# Side-chain preferences of a nanobody against an antirestriction protein

An aspartate closes the target sequence, that of an antirestriction protein from Aeromonas veronii, and places negative charge beside a largely helical surface rich in aromatic residues. The starting nanobody is modelled with its CDR1 and CDR2 loops around this aspartate and CDR3 along the helices. All structures and binding effects described here are computed, and none has been measured at the bench.

Target sequence: MLSIRGGSWEYCEDSLTGTWYMRPVDTSQSIHIAVFGNFFDEKVSPDAAGVIVTLFALNTLCYRFQNEPKVFEAFERLKEFAAKHQEGGAIYRAID

Starting nanobody: QVQLQESGGGLVQAGGSLRLSCATSTHILSLYAIAWFRQAPGKEREFVAVLKLISGIADYANSVKNRFTISRDNAKNTVYLQMNSLKPEDTAVYYCAATYLFSYSYEEGSFNNWGQGTQVTVSS

Predicted starting complex, target first:
Amino acid sequence: MLSIRGGSWEYCEDSLTGTWYMRPVDTSQSIHIAVFGNFFDEKVSPDAAGVIVTLFALNTLCYRFQNEPKVFEAFERLKEFAAKHQEGGAIYRAID
Amino acid sequence: QVQLQESGGGLVQAGGSLRLSCATSTHILSLYAIAWFRQAPGKEREFVAVLKLISGIADYANSVKNRFTISRDNAKNTVYLQMNSLKPEDTAVYYCAATYLFSYSYEEGSFNNWGQGTQVTVSS
């Protein structure tokens, strides 16, 4: 289970690849992410938190809407983006 | 859609060993996990082992723990199941299965890409 509290979120996009995710607008503080299924429990930057949350959302949508190739393409692009992210290690531990 | 091909099954005496291979049509690091399932005659398909392909973390059914080892060769795009100390109860068709999506439940429904299976028969 992924736990998130309120605040404003913004759309982010890598114009080269079309990779997108949502992230918190407030970048002043680290975000605490706890994932029940793998016991991940760490603080990450707001950008990394956005990537993690968006990956979980897309993963759920892929299971729910298996005939929607655009959802799977978005999921795969964001996974590749995460692999190259400064906090890629934490992101991949969170989704592992 | 990834294609999966199992090999390495056969007839072996109890106490013996076999190594199964699961070759994939894609780079295995593009997959989240590969698992082995097995189905004995008249029984439901059951989980045997899983390998998470980025982290290398493996997990096993209790009935095979300490006897079976799942591993991989990234250059060959292949996952292996080393089966030691085989028992007649291990007789089954063994299937490899893969998913691109992360899941914390390794039920059949978590995997949407399946091989054709390879027969393992353990005689007493």
């Amino acid at each position: 289970m992924l736990s998130i509290r309120g605040g404003s979120w913004e759309y982010c996009e890598d114009s080269l690849t079309g990779t997108w995710y949502m992230r918190p607008v407030d970048t002043s503080q680290s975000i605490h992410i706890a994932v029940f299924g793998n016991f991940f429990d760490e603080k990450v930057s707001p950008d990394a938190a956005g990537v993690i949350v968006t990956l979980f959302a897309l993963n759920t949508l892929c299971y729910r809407f298996q005939n929607e190739p655009k959802v799977f393409e978005a999921f795969e692009r964001l996974k590749e983006f995460a692999a190259k992210h400064q906090e890629g290690g934490a992101i991949y531990r969170a989704i592992d | 859609q990834v294609q999966l091909q199992e090999s390495g099954g056969g007839l072996v005496q109890a106490g013996g060993s076999l190594r199964l291979s699961c070759a994939t049509s894609t780079h295995i690091l593009s997959l989240y996990a590969i698992a082995w399932f097995r189905q004995a005659p008249g029984k439901e398909r059951e989980f045997v082992a899983v390998l998470k392909l980025i982290s290398g973390i493996a997990d096993y059914a209790n009935s095979v723990k300490n006897r079976f080892t799942i591993s991989r060769d990234n250059a060959k795009n292949t996952v292996y199941l080393q089966m030691n100390s085989l028992k007649p109860e291990d007789t089954a068709v063994y299937y490899c299965a893969a998913t691109y999506l992360f899941s914390y439940s390794y039920e059949e429904g978590s995997f949407n890409n399946w091989g054709q299976g390879t027969q393992v028969t353990v005689s007493s």

Numbering is sequential along each chain and follows no antibody scheme. Each mutant is made from the incumbent, the best design so far, and every swap is in the binder.

(1) The first swap is Y to N at position 100, in CDR3, where the tyrosine rests against target F72. If it goes ahead, the incumbent is predicted to remain the better binder. N100 makes a backbone hydrogen bond to target N59 but leaves F72. Binder Y104 also loses its contacts with target I95 and D96, and binder S110 its bond to target Y63, suggesting that contact with F72 helps position the whole loop.

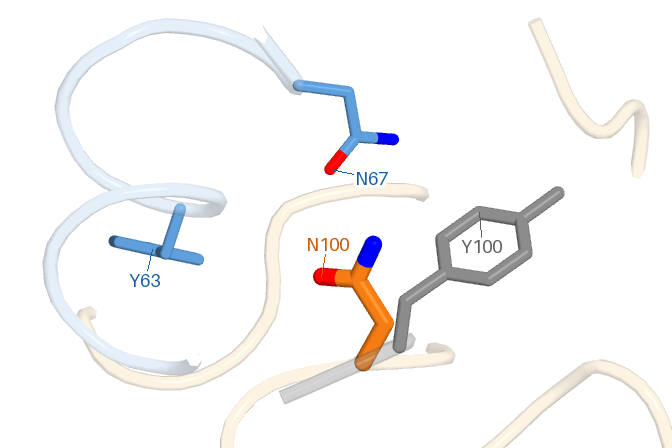
Y to N at position 100 near target Y63 and N67, with the old binder laid onto the new pose, the old side chain gray, the new one orange and target residues blue. Throughout, dashed lines are the polar contacts of just the one model drawn; the description keeps to bonds found in a majority of the models.

(2) This mutant combines Y to E at position 32, L to R at 101, F to H at 102 and S to T at 110. Binder Y32 touches target D96 and binder S110 bonds to target Y63, while L101 and F102 cover a helical patch that includes target F56, C62 and F75. With the incumbent as the baseline, predicted affinity falls sharply. No reliable binding arrangement emerges. Acid beside D96 and polar groups on a greasy patch are both plausible causes.

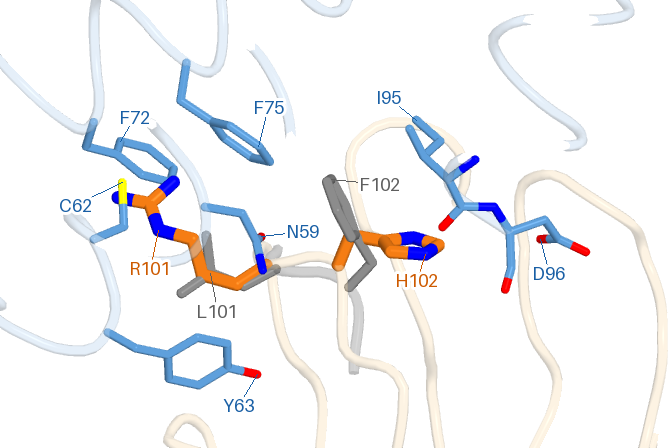
F to H at position 102 and L to R at 101, overlaid on the earlier pose beside target N59, C62, Y63, F72 and F75.

(3) The swap is S to Y at position 110, a CDR3 residue whose backbone hydrogen-bonds to target Y63. Relative to the incumbent, the mutant is predicted to bind better, and it is carried forward. Y110 lies against Y63 in place of that bond, while binder L101 gains contact with target N59 and binder K52 stops pressing on target D96. Burying one aromatic side chain against another probably supplies the gain.

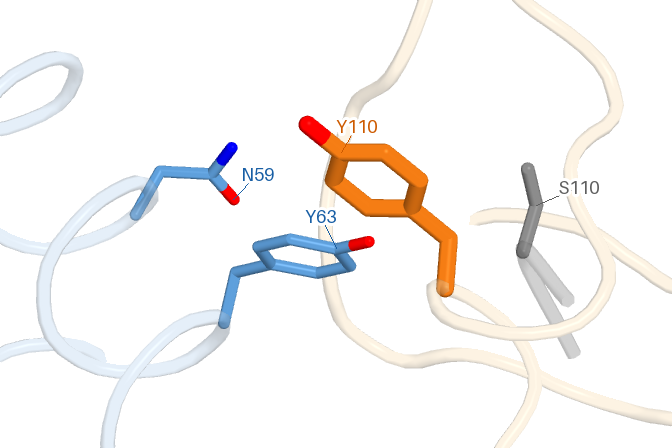
S to Y at position 110, with target N59 and Y63.

(4) Here Y to V at position 100 accompanies Y to V at 104. The first tyrosine contacts target F72 and K79. The second lies along target V35, G37, N38 and D96, hydrogen-bonding to N38 and the backbone of A94 and I95. If both swaps go ahead, the incumbent is expected to be much the better binder. The mutant cannot be placed with confidence, perhaps because valine is too short to reach either surface.

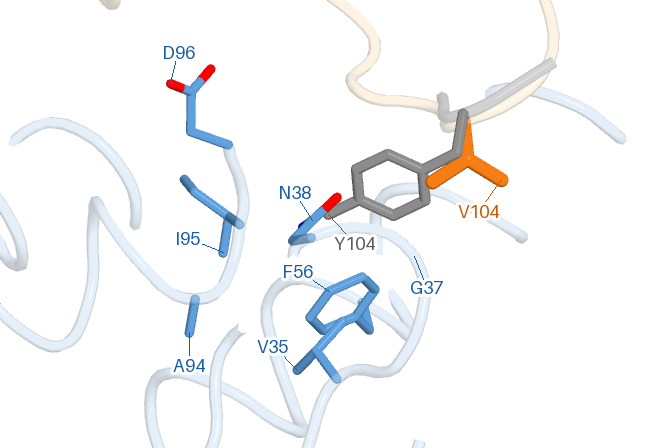
Y to V at position 104, with target V35, G37, N38, I95 and D96.

(5) Y to R at position 100, beside target F72, is paired with F to W at 102, which nestles among target L55, F56, N59, F75 and I95. Against the incumbent's baseline, the pair greatly lowers computed affinity. No dependable complex results. Tryptophan may overfill the pocket, although its effect cannot be separated from that of arginine.

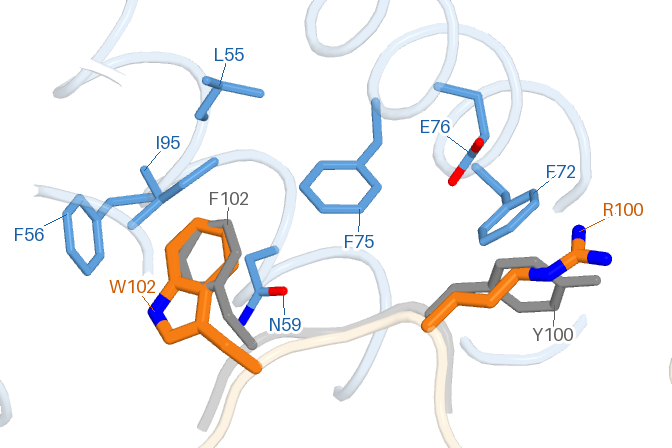
F to W at position 102 and Y to R at 100, with target F56, F72, F75 and E76.

(6) The swap Y to N at position 110 replaces the ring that leans on target Y63. The prediction is that this mutant binds worse than the incumbent. N110 still touches Y63 and restores the backbone hydrogen bond, but binder Y104 loses its bond to target N38. A short side chain probably covers Y63 less well, as with the original serine.

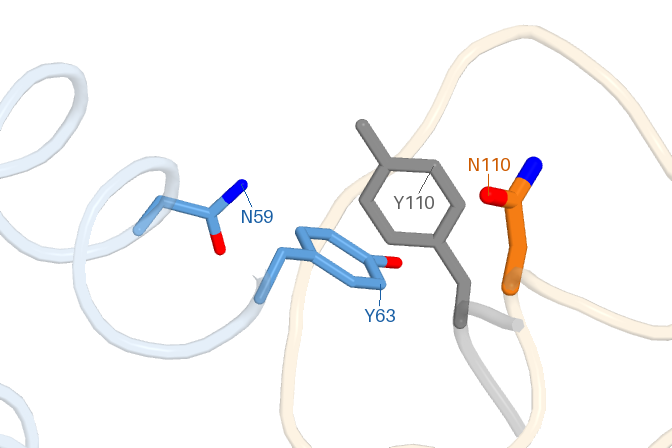
Y to N at position 110, with target N59 and Y63.

(7) L to N at position 101 alters a CDR3 residue seated against target N59, C62, Y63 and F75. Should it go ahead, the incumbent is predicted to be the better binder by far. The modelling settles on no clear placement. Because asparagine is not much smaller than leucine but is polar, this lone swap suggests that the patch needs a hydrophobic partner.

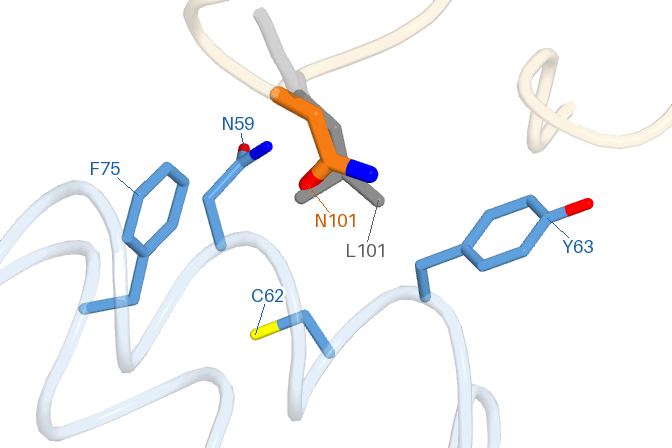
L to N at position 101, overlaid on the earlier pose with target N59, C62, Y63 and F75.

(8) This mutant carries S to G at position 55, Y to F at both 100 and 104, and Y to S at 110. In that order, the old residues meet target D96, F72, the region around N38, and Y63. Taking the incumbent as the baseline, modelled affinity drops steeply. The binding geometry is left uncertain. Removing the hydrogen-bonding hydroxyls at 55 and 104 may compound the reversal of the earlier gain at 110.

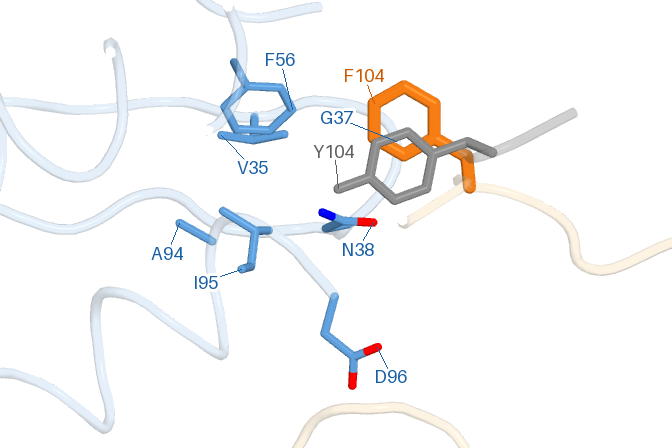
Y to F at position 104, with target N38, A94, I95 and D96.

(9) The swaps are S to L at position 55, Y to S at 100, F to Y at 102 and Y to H at 110, whose present partners are target D96, F72, the F56 pocket and Y63 respectively. Relative to the incumbent, the mutant is expected to bind far worse. With no trustworthy structure the cause is open, though burying a hydroxyl at 102 and removing one beside D96 could both be costly.

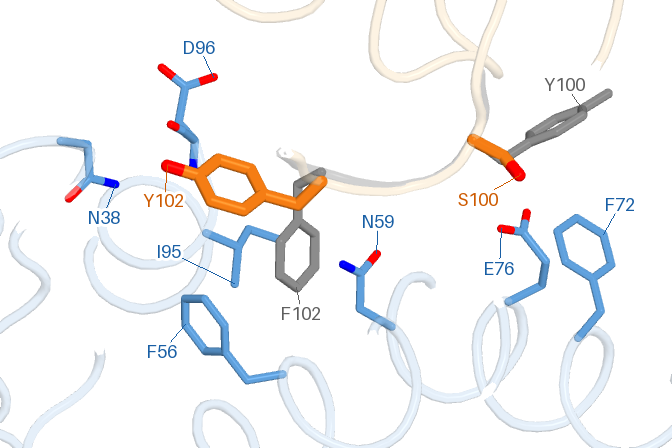
F to Y at position 102 and Y to S at 100, overlaid on the earlier pose with target F56, N59, F72 and I95.

(10) S to D at position 55 replaces a hydrogen-bond partner of target D96, and Y to S at 104 replaces the ring beside target G37 and N38. If these go ahead, the incumbent is predicted to stay far ahead as a binder. D55 brings its negative charge close to that of D96, and S104 keeps no lasting contact. Repulsion and lost packing probably both contribute.

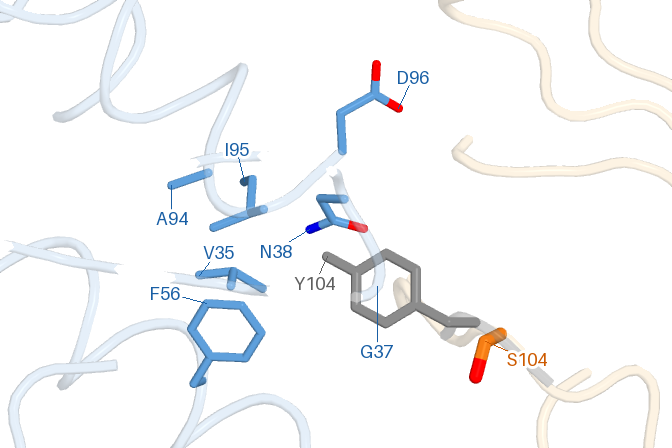
Y to S at position 104, with target V35, G37, N38 and D96.

(11) F to E at position 102 changes only the residue enclosed by target L55, F56, N59, F75 and I95. With the incumbent as the baseline, the swap lowers predicted affinity severely. No convincing bound state is found. The likely reason is the cost of stripping water from a carboxylate to bury it in a mostly nonpolar pocket.

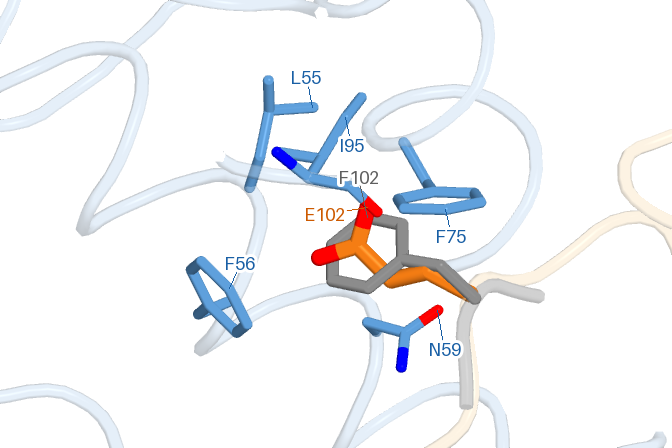
F to E at position 102, overlaid on the earlier pose with target L55, F56, N59, F75 and I95.

(12) F to I at position 102, in the same pocket, comes with Y to Q at 110, next to target Y63. Compared with the incumbent, this mutant is predicted to bind better, and both swaps are kept. I102 loses target L55 but retains the other pocket contacts and the backbone bond to target N59. Q110 both rests on Y63 and makes a backbone hydrogen bond to it, while binder L101 trades target N59 for F72. Isoleucine may fit comfortably, and glutamine reaches further than asparagine, but neither swap can be credited alone.

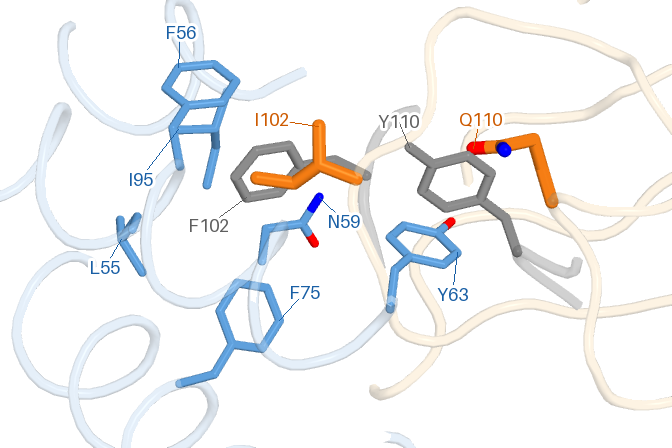
F to I at position 102 and Y to Q at 110, with target F56, N59, Y63, F75 and I95.

(13) This mutant has Y to H at position 32, I to A at 57, Y to F at 100 and L to I at 101. Binder Y32 touches target D96, which binder I57 only grazes. Y100 meets target F72, and L101 spans target C62, Y63, F72 and F75. If the set goes ahead, the incumbent is expected to bind far better. H32 hardly reaches the target, A57 has no stable contact, and F100 keeps F72. I101 gains target N59 but loses F72 and F75, so leucine's shape may matter as well as its hydrophobicity.

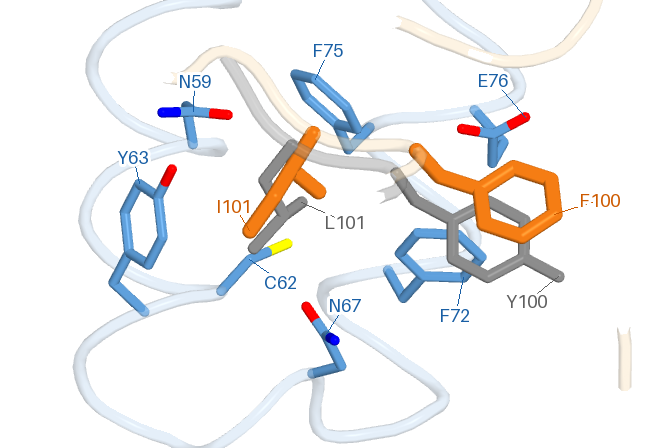
L to I at position 101 and Y to F at 100, with target N59, C62, Y63, F72 and F75.

(14) Y to F at position 32 and Y to N at 104 alter residues that both touch target D96, the latter also reaching target V35, G37, N38 and F56. From the incumbent's baseline, computed affinity falls a long way. F32 shifts onto target I95 and binder I102 adds a backbone bond to target Y63, but N104 holds nothing consistently. As with serine, a small polar residue at 104 seems to leave that surface uncovered.

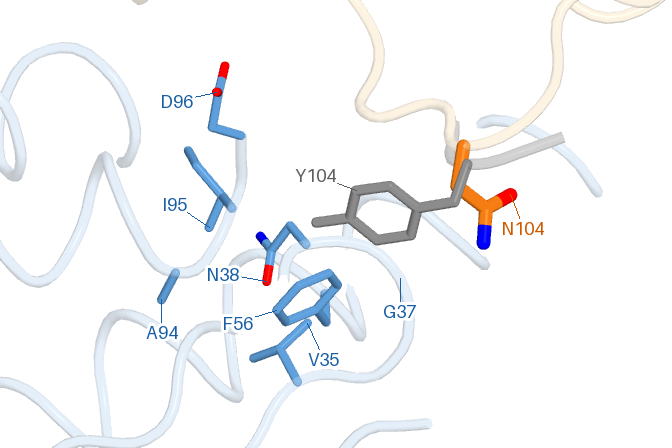
Y to N at position 104, with target V35, G37, N38, F56 and D96.

(15) The swap N to L at position 112 concerns a CDR3 residue with no persistent target contact. Relative to the incumbent, the mutant is predicted to bind about the same, and it is not adopted. L112 does reach target Y63, but this added contact is apparently worth little by itself.

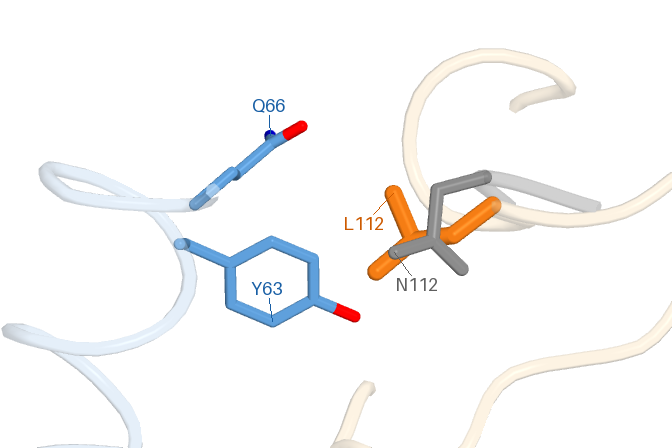
N to L at position 112, with target Y63 and Q66.

(16) K to S at position 52, where CDR2 lies against target D96, is combined with Y to F at 100, beside target F72. If they go ahead, the incumbent is predicted to remain much the stronger binder. The mutant has no well-defined position on the target. Losing positive charge near D96 is a reasonable explanation, though the phenylalanine may share responsibility.

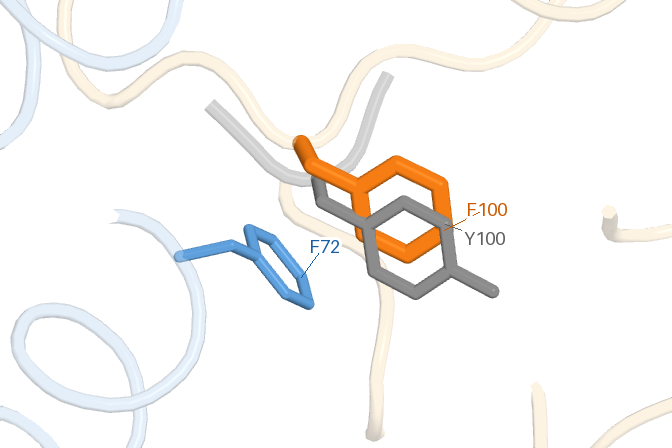
Y to F at position 100, overlaid on the earlier pose with target F72.

(17) I to R at position 54 changes the CDR2 residue resting on target Y92. With the incumbent as the baseline, it lowers expected affinity. R54 still meets Y92, and hydrogen bonds appear elsewhere, to target I95, Y63 and N59. However, binder Y104 withdraws from target V35, G37 and N38, a loss that may outweigh those bonds.

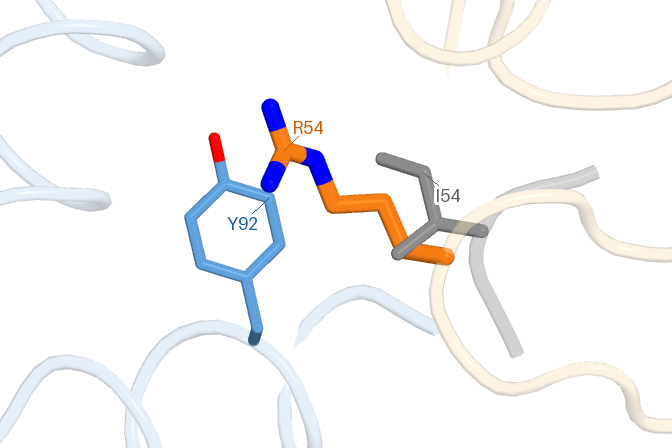
I to R at position 54, with target Y92.

(18) T to R at position 99, which just brushes target Y63, accompanies I to L at 102, among target F56, N59, F75 and I95. Set against the incumbent, the mutant is predicted to bind far worse. No credible arrangement is obtained, so contacts cannot explain the result. Arginine could disturb CDR3, or the pocket could distinguish leucine from isoleucine.

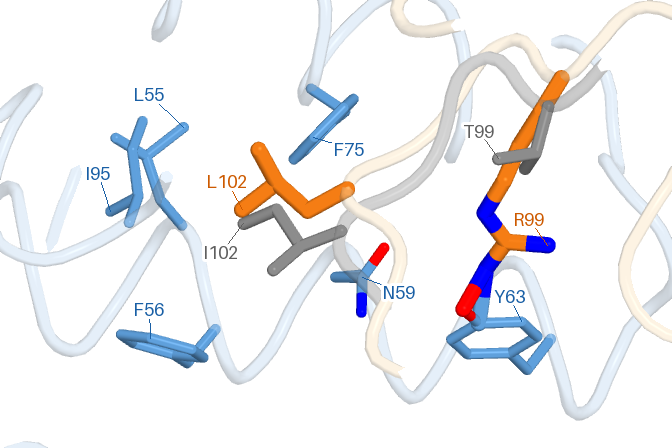
I to L at position 102 and T to R at 99, with target F56, N59, Y63, F75 and I95.

(19) The swaps are I to R at position 57, Y to K at 100, Y to L at 104 and N to L at 112. Binder I57 skims target D96, Y100 meets target F72, Y104 packs and hydrogen-bonds around target N38 and I95, and N112 has no regular partner. If they go ahead, the incumbent is predicted to be outperformed, so the mutant takes its place. R57 forms a salt bridge with target D96 and bonds to its backbone. K100 keeps target F72, L104 lies on target G37 and F56 without the tyrosine's hydrogen bonds, and L112 reaches target Y63. Binder Y32 gains a bond to the target I95 backbone and binder I102 a backbone bond to Y63, while binder I54 leaves target Y92. The salt bridge may offset the losses at 104, but only L112 has been tested alone, with a neutral result.

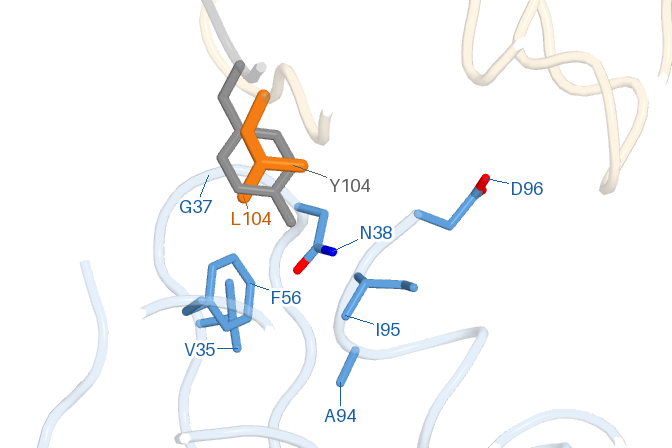
Y to L at position 104, with target G37, N38, F56, I95 and D96.

This last mutant is the best design overall and is predicted to bind far better than the start, from which it differs by R57, K100, I102, L104, Q110 and L112.

Final nanobody: QVQLQESGGGLVQAGGSLRLSCATSTHILSLYAIAWFRQAPGKEREFVAVLKLISGRADYANSVKNRFTISRDNAKNTVYLQMNSLKPEDTAVYYCAATKLISLSYEEGQFLNWGQGTQVTVSS

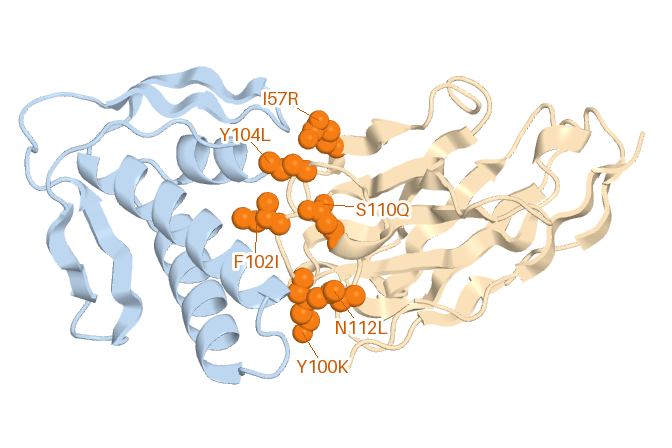
The whole final complex, with the target pale blue, the binder pale orange and side chains that differ from the start as orange spheres.

For this target, the predictions favor a hydrophobic centre in CDR3, with leucine at 101 against target C62, Y63, F72 and F75, and isoleucine or phenylalanine at 102 among target F56, F75 and I95. Around it they favor side chains long enough to pack: tyrosine or lysine at 100 for target F72, tyrosine or leucine at 104 for target G37 and F56, and tyrosine or glutamine at 110 for target Y63. Target D96 appears best served by hydrogen-bond donors and positive charge, supplied by binder K52, S55 and R57, with Y32 alongside. Several of these choices are supported only in combination.

Single swaps argue most strongly against asparagine at 101 and glutamate at 102, and also against asparagine at 100 or 110 and arginine at 54. Less directly, the combined mutants disfavor acidic residues near target D96, small polar residues at 104, and bulkier or more polar rings at 102.